# Fitting a Nanobody to an Acidic Helix of HPr

A surface rich in glutamate is a demanding one to bind. Its carboxylates are well solvated, so a binder that covers them must compensate for the displaced water while also finding nonpolar surface to pack against. The bacterial phosphocarrier protein HPr posed this problem to a nanobody. All structures and binding outcomes described here were computed, and none was measured.

Target sequence: MVETTVVIKNKVGLHARPASMFVQTAARFQSQVQVLHGDKKANAKSIMGVLKLGAAPGDTLILRAEGEDAENAVNALAELIERKFDEEE

Starting nanobody: QVQLVESGGGVVQPGRSLRLSCAASGFTFSDYGMGWYRQAPGKQRELVAYINKDGSFIRYADSVKGRFTISRDNSKNTMYLQMNSLKPEDTAVYYCARKSVEPGGKDYWGQGTQVTVSS

Modelled complex:
Amino acid sequence: MVETTVVIKNKVGLHARPASMFVQTAARFQSQVQVLHGDKKANAKSIMGVLKLGAAPGDTLILRAEGEDAENAVNALAELIERKFDEEE
Amino acid sequence: QVQLVESGGGVVQPGRSLRLSCAASGFTFSDYGMGWYRQAPGKQRELVAYINKDGSFIRYADSVKGRFTISRDNSKNTMYLQMNSLKPEDTAVYYCARKSVEPGGKDYWGQGTQVTVSS
Repeated sequence: MVETTVVIKNKVGLHARPASMFVQTAARFQSQVQVLHGDKKANAKSIMGVLKLGAAPGDTLILRAEGEDAENAVNALAELIERKFDEEE
Repeated sequence: QVQLVESGGGVVQPGRSLRLSCAASGFTFSDYGMGWYRQAPGKQRELVAYINKDGSFIRYADSVKGRFTISRDNSKNTMYLQMNSLKPEDTAVYYCARKSVEPGGKDYWGQGTQVTVSS
């Protein structure tokens, strides 16, 4: 089990396009990935689950992965968050 | 053939610094994320630092944050680990790893370089 804490940095948070990018990235990996936001948790591969987290700019999320490629999954998702889902225009 | 060759290990006193290098060959270095791992006697190998393919994302183990710096030079096919303020608990064999880019893919490992911090 691999776990890391990330902070949402993009202006609009984890909705619509950022949420879709997050889910698509997670889906590339075999590991099961869970996202925790306060009392809420979601399957990182579920668009509805991720949207229901209600993650906004400045919010802290926990990424938790289990599986053969768990480190790679966490690294990829954390990187996507760190680069703000490529939102800068 | 993927090759990863670590260098720069040695025996140092606590508080001193070492710089490790990992020379990579046999693959397109700039396409892969890389990591430094360490394994102390009787312990499992653990992540020390990860750097993605262009260096835009870096992650450290909590035990080394603020003391160690990972970097890479894609023009030289080389990854580095600057280790400052070394402690006896940093004593381990340090490994360079090429991380898989595909689900279920395998990582590749170097032979390791010994770092010993003795008080």

Residues are numbered sequentially along each chain, without an antibody numbering scheme. The site centered on an HPr helix bearing Glu71, Asn75, Glu79 and Glu82. In the starting model, the nanobody met it with framework residue Tyr37 and the binding loops CDR2 and CDR3. Each design made one replacement in the nanobody and was compared with the parent sequence, meaning the best sequence up to that point.

## Design 1: R59L

Leucine replaced Arg59 of CDR2, which had formed a hydrogen bond to HPr Asn75. The design ranked lower than the parent sequence. No reliable pose emerged, so the loss of a polar side chain beside polar target residues was only a possible cause.

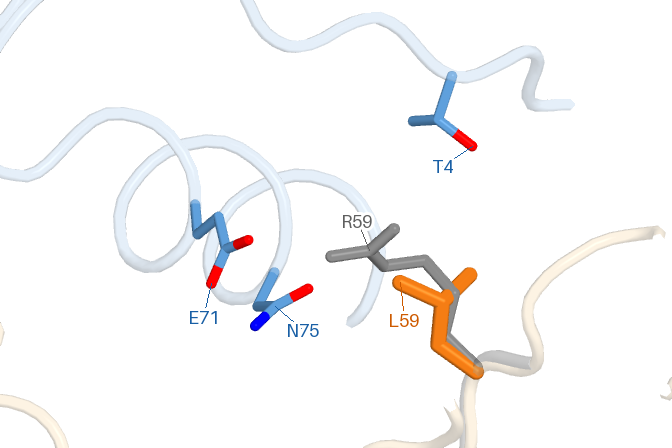
R59L laid onto the parent pose, with the old side chain in gray, the new one in orange, and HPr Thr4, Glu71 and Asn75 in blue. Only one of the repeated predictions is pictured each time, with dashes for its possible hydrogen bonds; the discussion ignores those that don't recur across predictions.

## Design 2: K99R

Lys99 of CDR3, the salt-bridge partner of HPr Glu71, became arginine. This replacement was computed to be unfavorable, and it left the binding geometry uncertain. Since the positive charge was preserved, the broader guanidinium group may have fitted poorly.

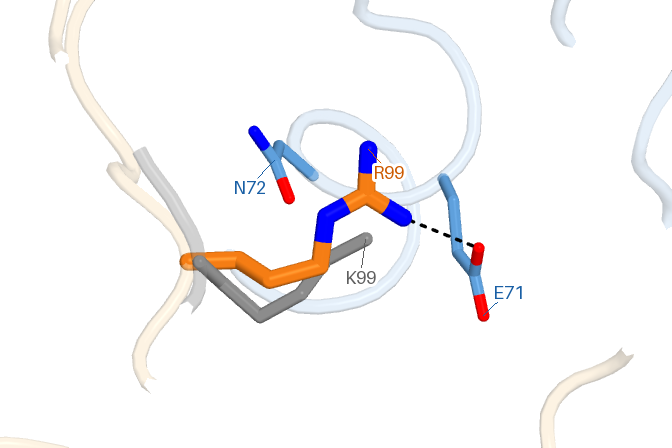
K99R beside HPr Glu71 and Asn72.

## Design 3: S100D

Ser100 of CDR3, which only grazed HPr Asn72, was changed to aspartate. The ranking was essentially unchanged, and serine was retained. Asp100 made a backbone hydrogen bond to Asn72, which evidently brought no net advantage.

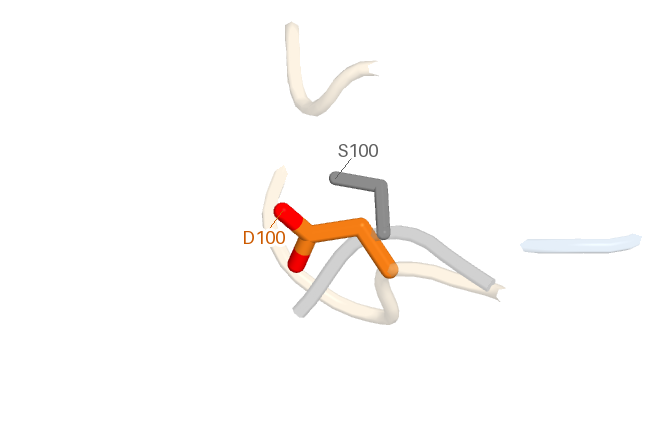
S100D with the parent laid onto the new pose and no HPr residue near enough to draw.

## Design 4: S100K

Lysine was next placed at Ser100, again altering the marginal contact with HPr Asn72. The result ranked worse and could not be placed on the target with confidence. Added positive charge was apparently not enough to suit this acidic site.

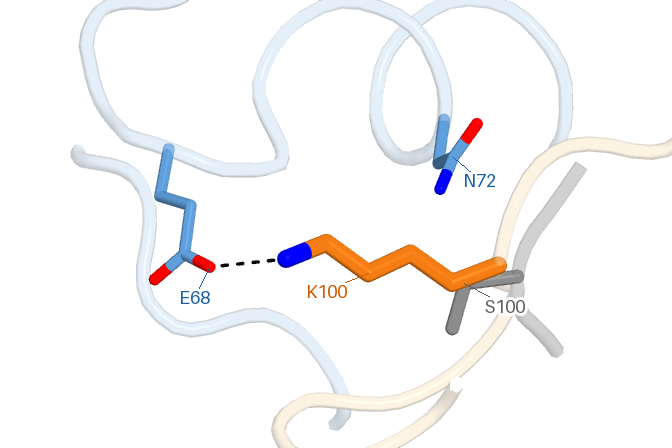
S100K near HPr Glu68 and Asn72.

## Design 5: D107N

Asp107 of CDR3, also in faint contact with HPr Asn72, became its neutral counterpart, asparagine. The design ranked lower. It yielded no dependable pose, and so slight an original contact did not explain the decline.

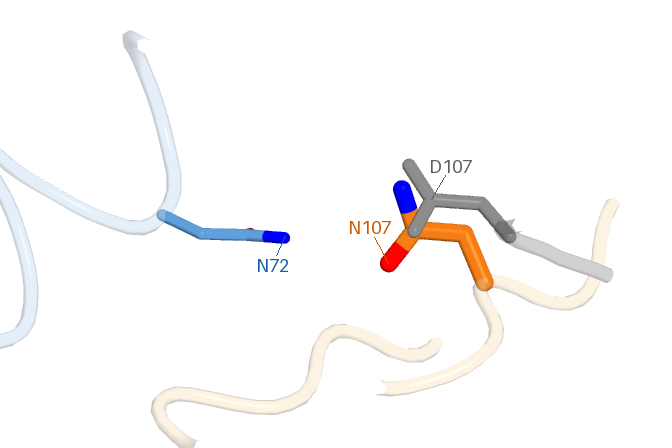
D107N near HPr Asn72.

## Design 6: F57Y

Phe57 of CDR2 lay against HPr Ala78, Glu79 and Glu82, and replacement with tyrosine added a hydroxyl to its ring. This design ranked higher and became the parent sequence.

Tyr57 kept the contact with Ala78 and reached Thr4 on an HPr strand, both packing against it and forming a hydrogen bond. Elsewhere, nanobody Lys53 gained packing and a salt bridge with HPr Glu79, and nanobody Ser56 settled against Glu82, while nanobody Asn52 lost its packing against Glu79. The hydroxyl probably gave the loop an additional anchor, although the accompanying rearrangement may have supplied part of the benefit.

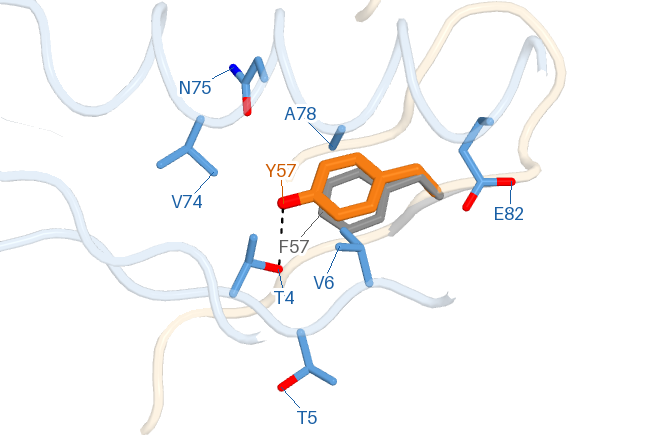
F57Y with the parent laid onto the new pose, among HPr residues including Thr4, Val6, Ala78 and Glu82.

## Design 7: K99R

With Tyr57 in place, arginine again replaced the lysine paired with HPr Glu71. The design ranked far worse than the new parent sequence and gave no trustworthy pose. Losses in both backgrounds suggested that the shape of lysine mattered along with its charge.

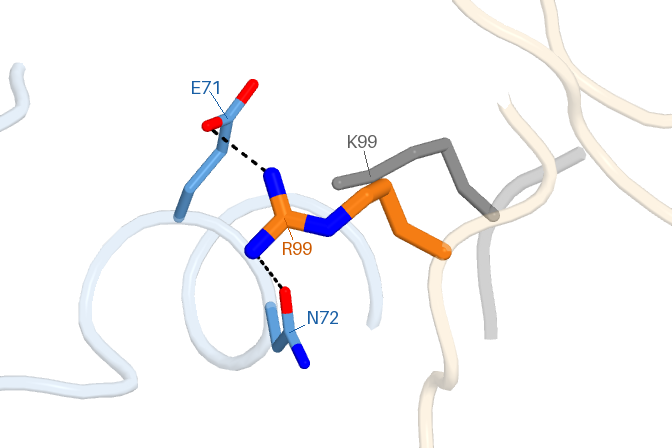
K99R in the Tyr57 background, beside HPr Glu71 and Asn72.

## Design 8: R59Y

Arg59, hydrogen-bonded to HPr Asn75, was exchanged for tyrosine. The replacement was computed to be strongly unfavorable. New contacts could not be assigned reliably, but the result, taken with that for leucine, suggested that bulky, largely nonpolar groups suited this position poorly.

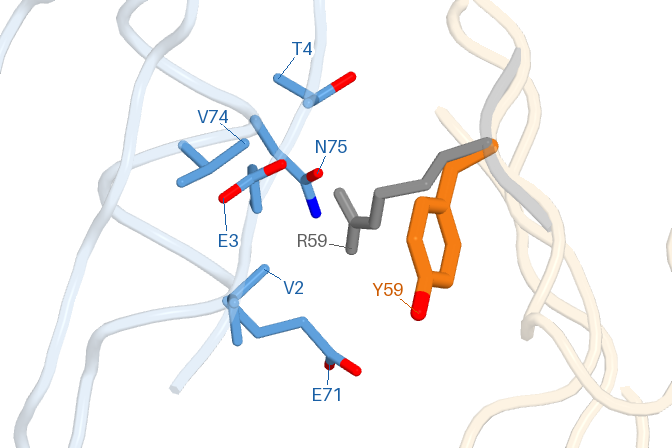
R59Y laid onto the parent pose, near HPr residues including Val2, Thr4 and Asn75.

## Design 9: N52Y

Tyrosine replaced Asn52 of CDR2, a hydrogen-bond partner of HPr Glu79. The design ranked much lower, and its placement on HPr was unresolved. A large ring plausibly could not fit where the compact amide had approached the carboxylate.

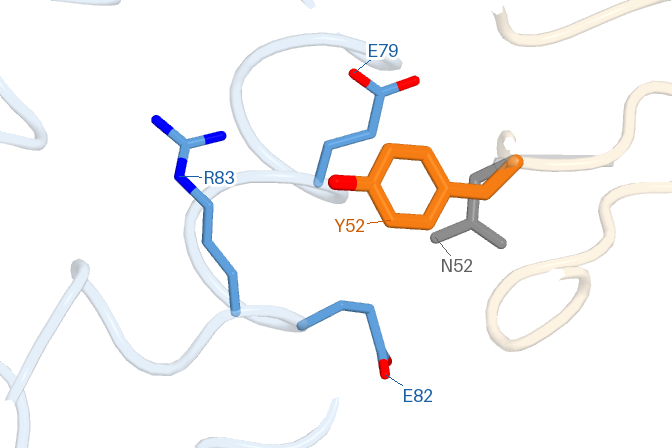
N52Y near HPr Glu79, Glu82 and Arg83.

## Design 10: V101L

Val101 of CDR3, which just brushed HPr Phe29, was lengthened to leucine. The replacement was computed to be favorable and was carried forward. Leu101 rested against Asn75, Ala76 and Glu79 of the HPr helix. Its extra reach probably let it cover the alanine methyl group and the aliphatic portions of the neighboring side chains, for even polar residues offer carbon surface for packing.

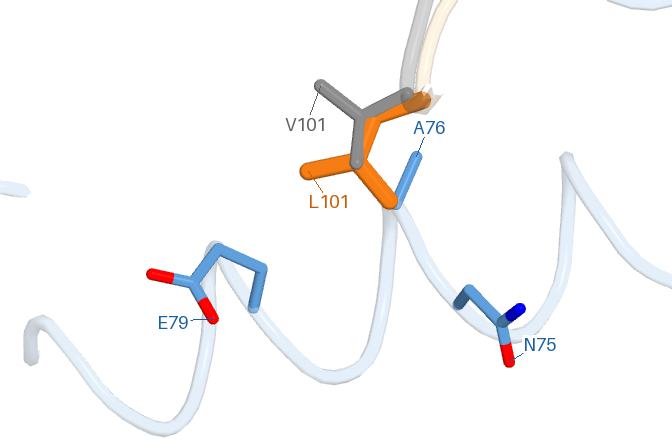
V101L beside HPr Asn75, Ala76 and Glu79.

## Design 11: D54A

Asp54 of CDR2 became alanine. It had lain near the like-charged HPr Glu79 in the starting model, but had no persistent target contact in the current parent. The design ranked better and became the parent sequence, now F57Y/V101L/D54A.

Ala54 made no lasting contact either. Nanobody Arg59 gained packing against HPr Thr4, and nanobody Ser56 lost its packing against Glu82. Direct contacts at position 54 did not account for the gain, but removing a carboxylate may have eased longer-range repulsion from the acidic helix.

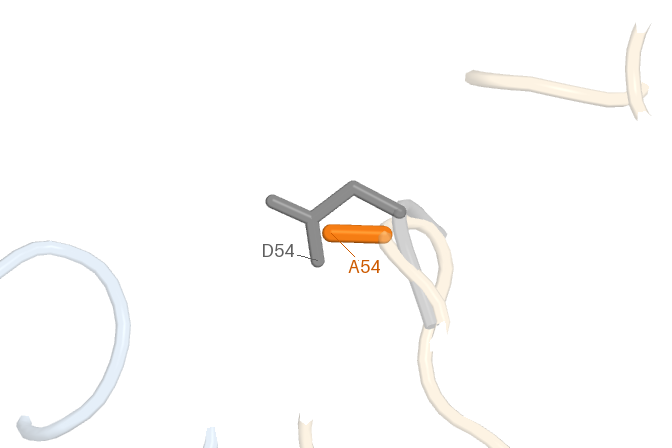
D54A, with no HPr residue close enough to be shown.

## Design 12: S56Y

Ser56 of CDR2, which formed a hydrogen bond to HPr Glu82, was replaced with tyrosine. The resulting design ranked far lower. Tyr56 leaned on Glu82 without that bond, and the adjacent Tyr57 lost a contact that it had by then acquired with HPr Val6. The ring likely carried its hydroxyl too far out to substitute for serine and disturbed its neighbor as well.

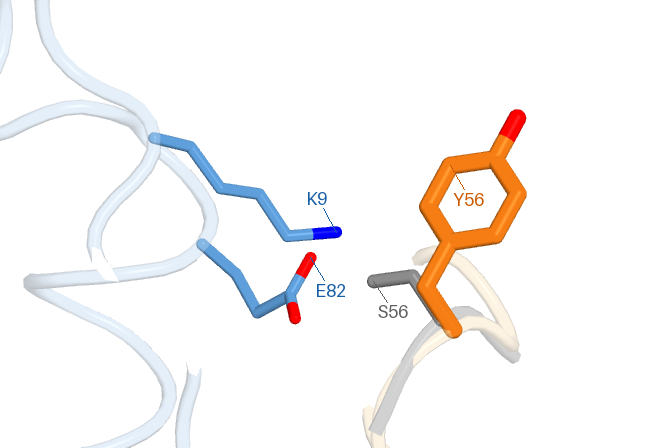
S56Y near HPr Lys9 and Glu82.

## Design 13: L101N

Leu101, packed against HPr Asn75, Ala76 and Glu79, became asparagine, which is similar in size but polar. This design ranked worse. Asn101 only skimmed those residues and HPr Phe29, and nanobody Arg59 lost its packing against Thr4. The patch appeared to call for nonpolar character as well as suitable size.

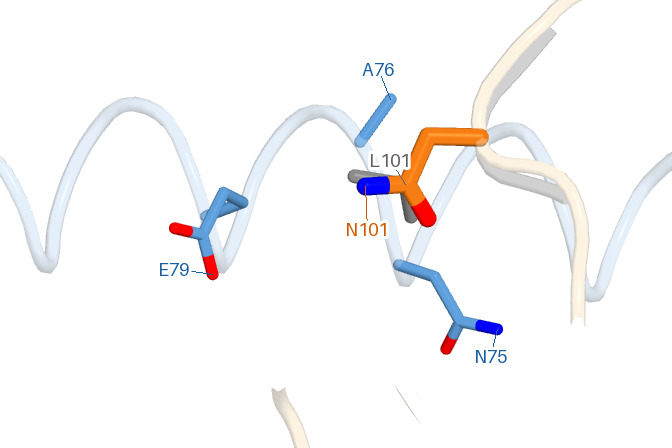
L101N beside HPr Asn75, Ala76 and Glu79.

## Design 14: R59N

Asparagine replaced Arg59, which now lay against HPr Val2 and Thr4 while hydrogen-bonding to Asn75. The design ranked about level with the parent sequence, so arginine stayed. Asn59 kept only the packing against Thr4. Neither the charge nor the bond to Asn75 therefore seemed essential in this background. Polarity may have distinguished asparagine from leucine and tyrosine, although those were tried in earlier parents.

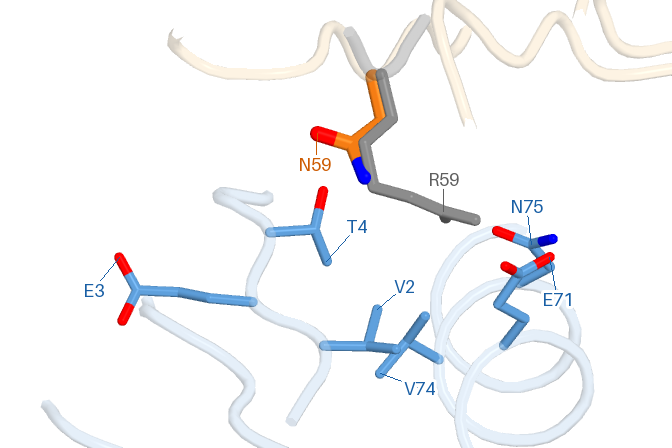
R59N among HPr residues including Val2, Thr4 and Asn75.

## Design 15: L101A

Alanine replaced Leu101, shortening the side chain that covered HPr Asn75, Ala76 and Glu79. The change was computed to be highly unfavorable. Ala101 had no consistent contact with the target, and nanobody Tyr57 and Arg59 lost their packing against HPr Val6 and Thr4, respectively. Leucine in CDR3 may thus have helped to keep CDR2 seated too.

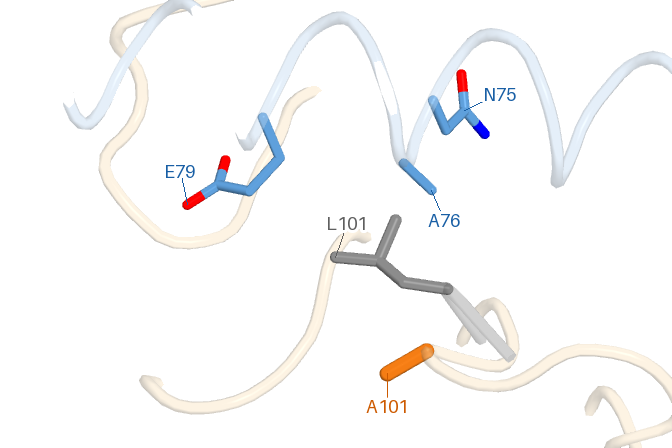
L101A near HPr Asn75, Ala76 and Glu79.

## Design 16: S56D

Ser56, the hydrogen-bond partner of HPr Glu82, was changed to aspartate. The design ranked much worse. Asp56 pressed against Glu82, bringing like charges together, while nanobody Tyr57 and Arg59 no longer packed against HPr Val6 and Thr4. Repulsion probably contributed, but aspartate and tyrosine both forfeited the hydrogen bond, which pointed to a preference for a small donor.

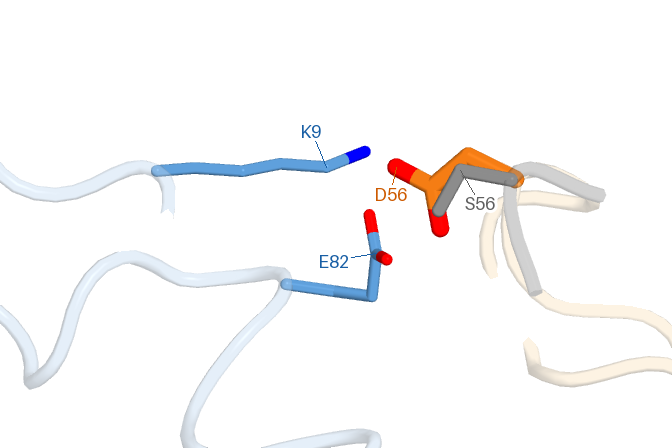
S56D near HPr Lys9 and Glu82.

## Design 17: E102G

Glu102 of CDR3, which formed a salt bridge with HPr Arg28, became glycine. The ranking fell far lower, and no convincing pose was obtained. Glycine could not form the ion pair and may also have loosened the loop, and this replacement could not separate the two effects.

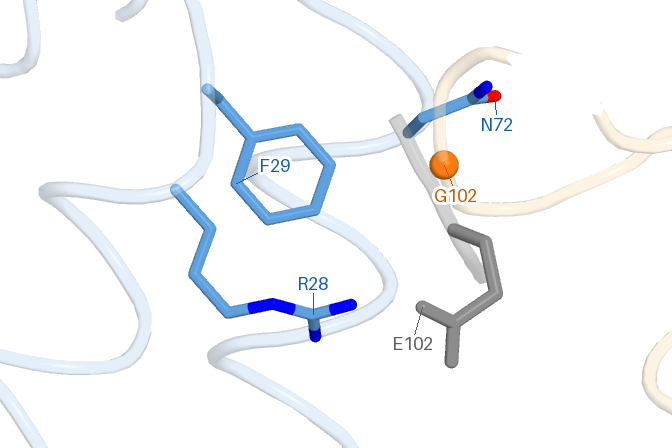
E102G laid onto the parent pose, near HPr Arg28, Phe29 and Asn72.

## Design 18: L101V

Leu101, in contact with HPr Asn75, Ala76 and Glu79, was returned to the original valine. The reversion ranked lower, and leucine was kept. Val101 packed against Asn75 and Ala76 but not Glu79, supporting the inference that the greater reach of leucine was useful.

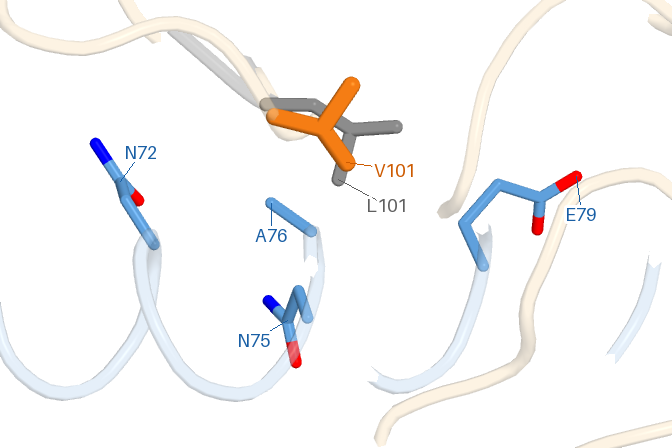
L101V beside HPr Asn72, Asn75, Ala76 and Glu79.

## What the Predictions Favor

The best sequence was that of Design 11, D54A/F57Y/V101L. It ranked far higher than the starting nanobody, and its interface was predicted with moderate confidence.

Final nanobody: QVQLVESGGGVVQPGRSLRLSCAASGFTFSDYGMGWYRQAPGKQRELVAYINKAGSYIRYADSVKGRFTISRDNSKNTMYLQMNSLKPEDTAVYYCARKSLEPGGKDYWGQGTQVTVSS

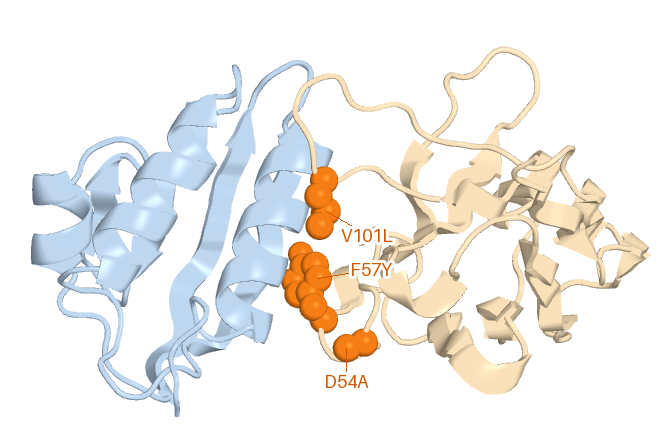
The final complex, with HPr in pale blue, the nanobody in pale orange, and the side chains of D54A/F57Y/V101L as orange spheres.

The predictions favor a binder that combines packing on the HPr helix with well-placed polar partners. Nanobody position 101 does best with a nonpolar side chain of leucine's reach, and position 57 with a tyrosine that spans the helix and the neighboring strand. Nanobody Tyr37, Tyr50 and Pro103 add modelled contacts with HPr Glu71, Asn75 and the Arg28 and Phe29 pair, respectively, although none was varied.

Around this packing, the favored design pairs nanobody Lys99 with HPr Glu71, Asn52 and the untested Lys53 with Glu79, Ser56 with Glu82, and Glu102 with Arg28. Position 59 accepts either arginine or asparagine. Charge is best judged locally, since the predictions favor an acid at 102 but disfavor one at 54 or 56, on the loop facing the target's glutamates. They also argue against tyrosine at 52, 56 or 59, leucine at 59, arginine at 99, lysine at 100, asparagine at 107, and a shorter or polar side chain at 101.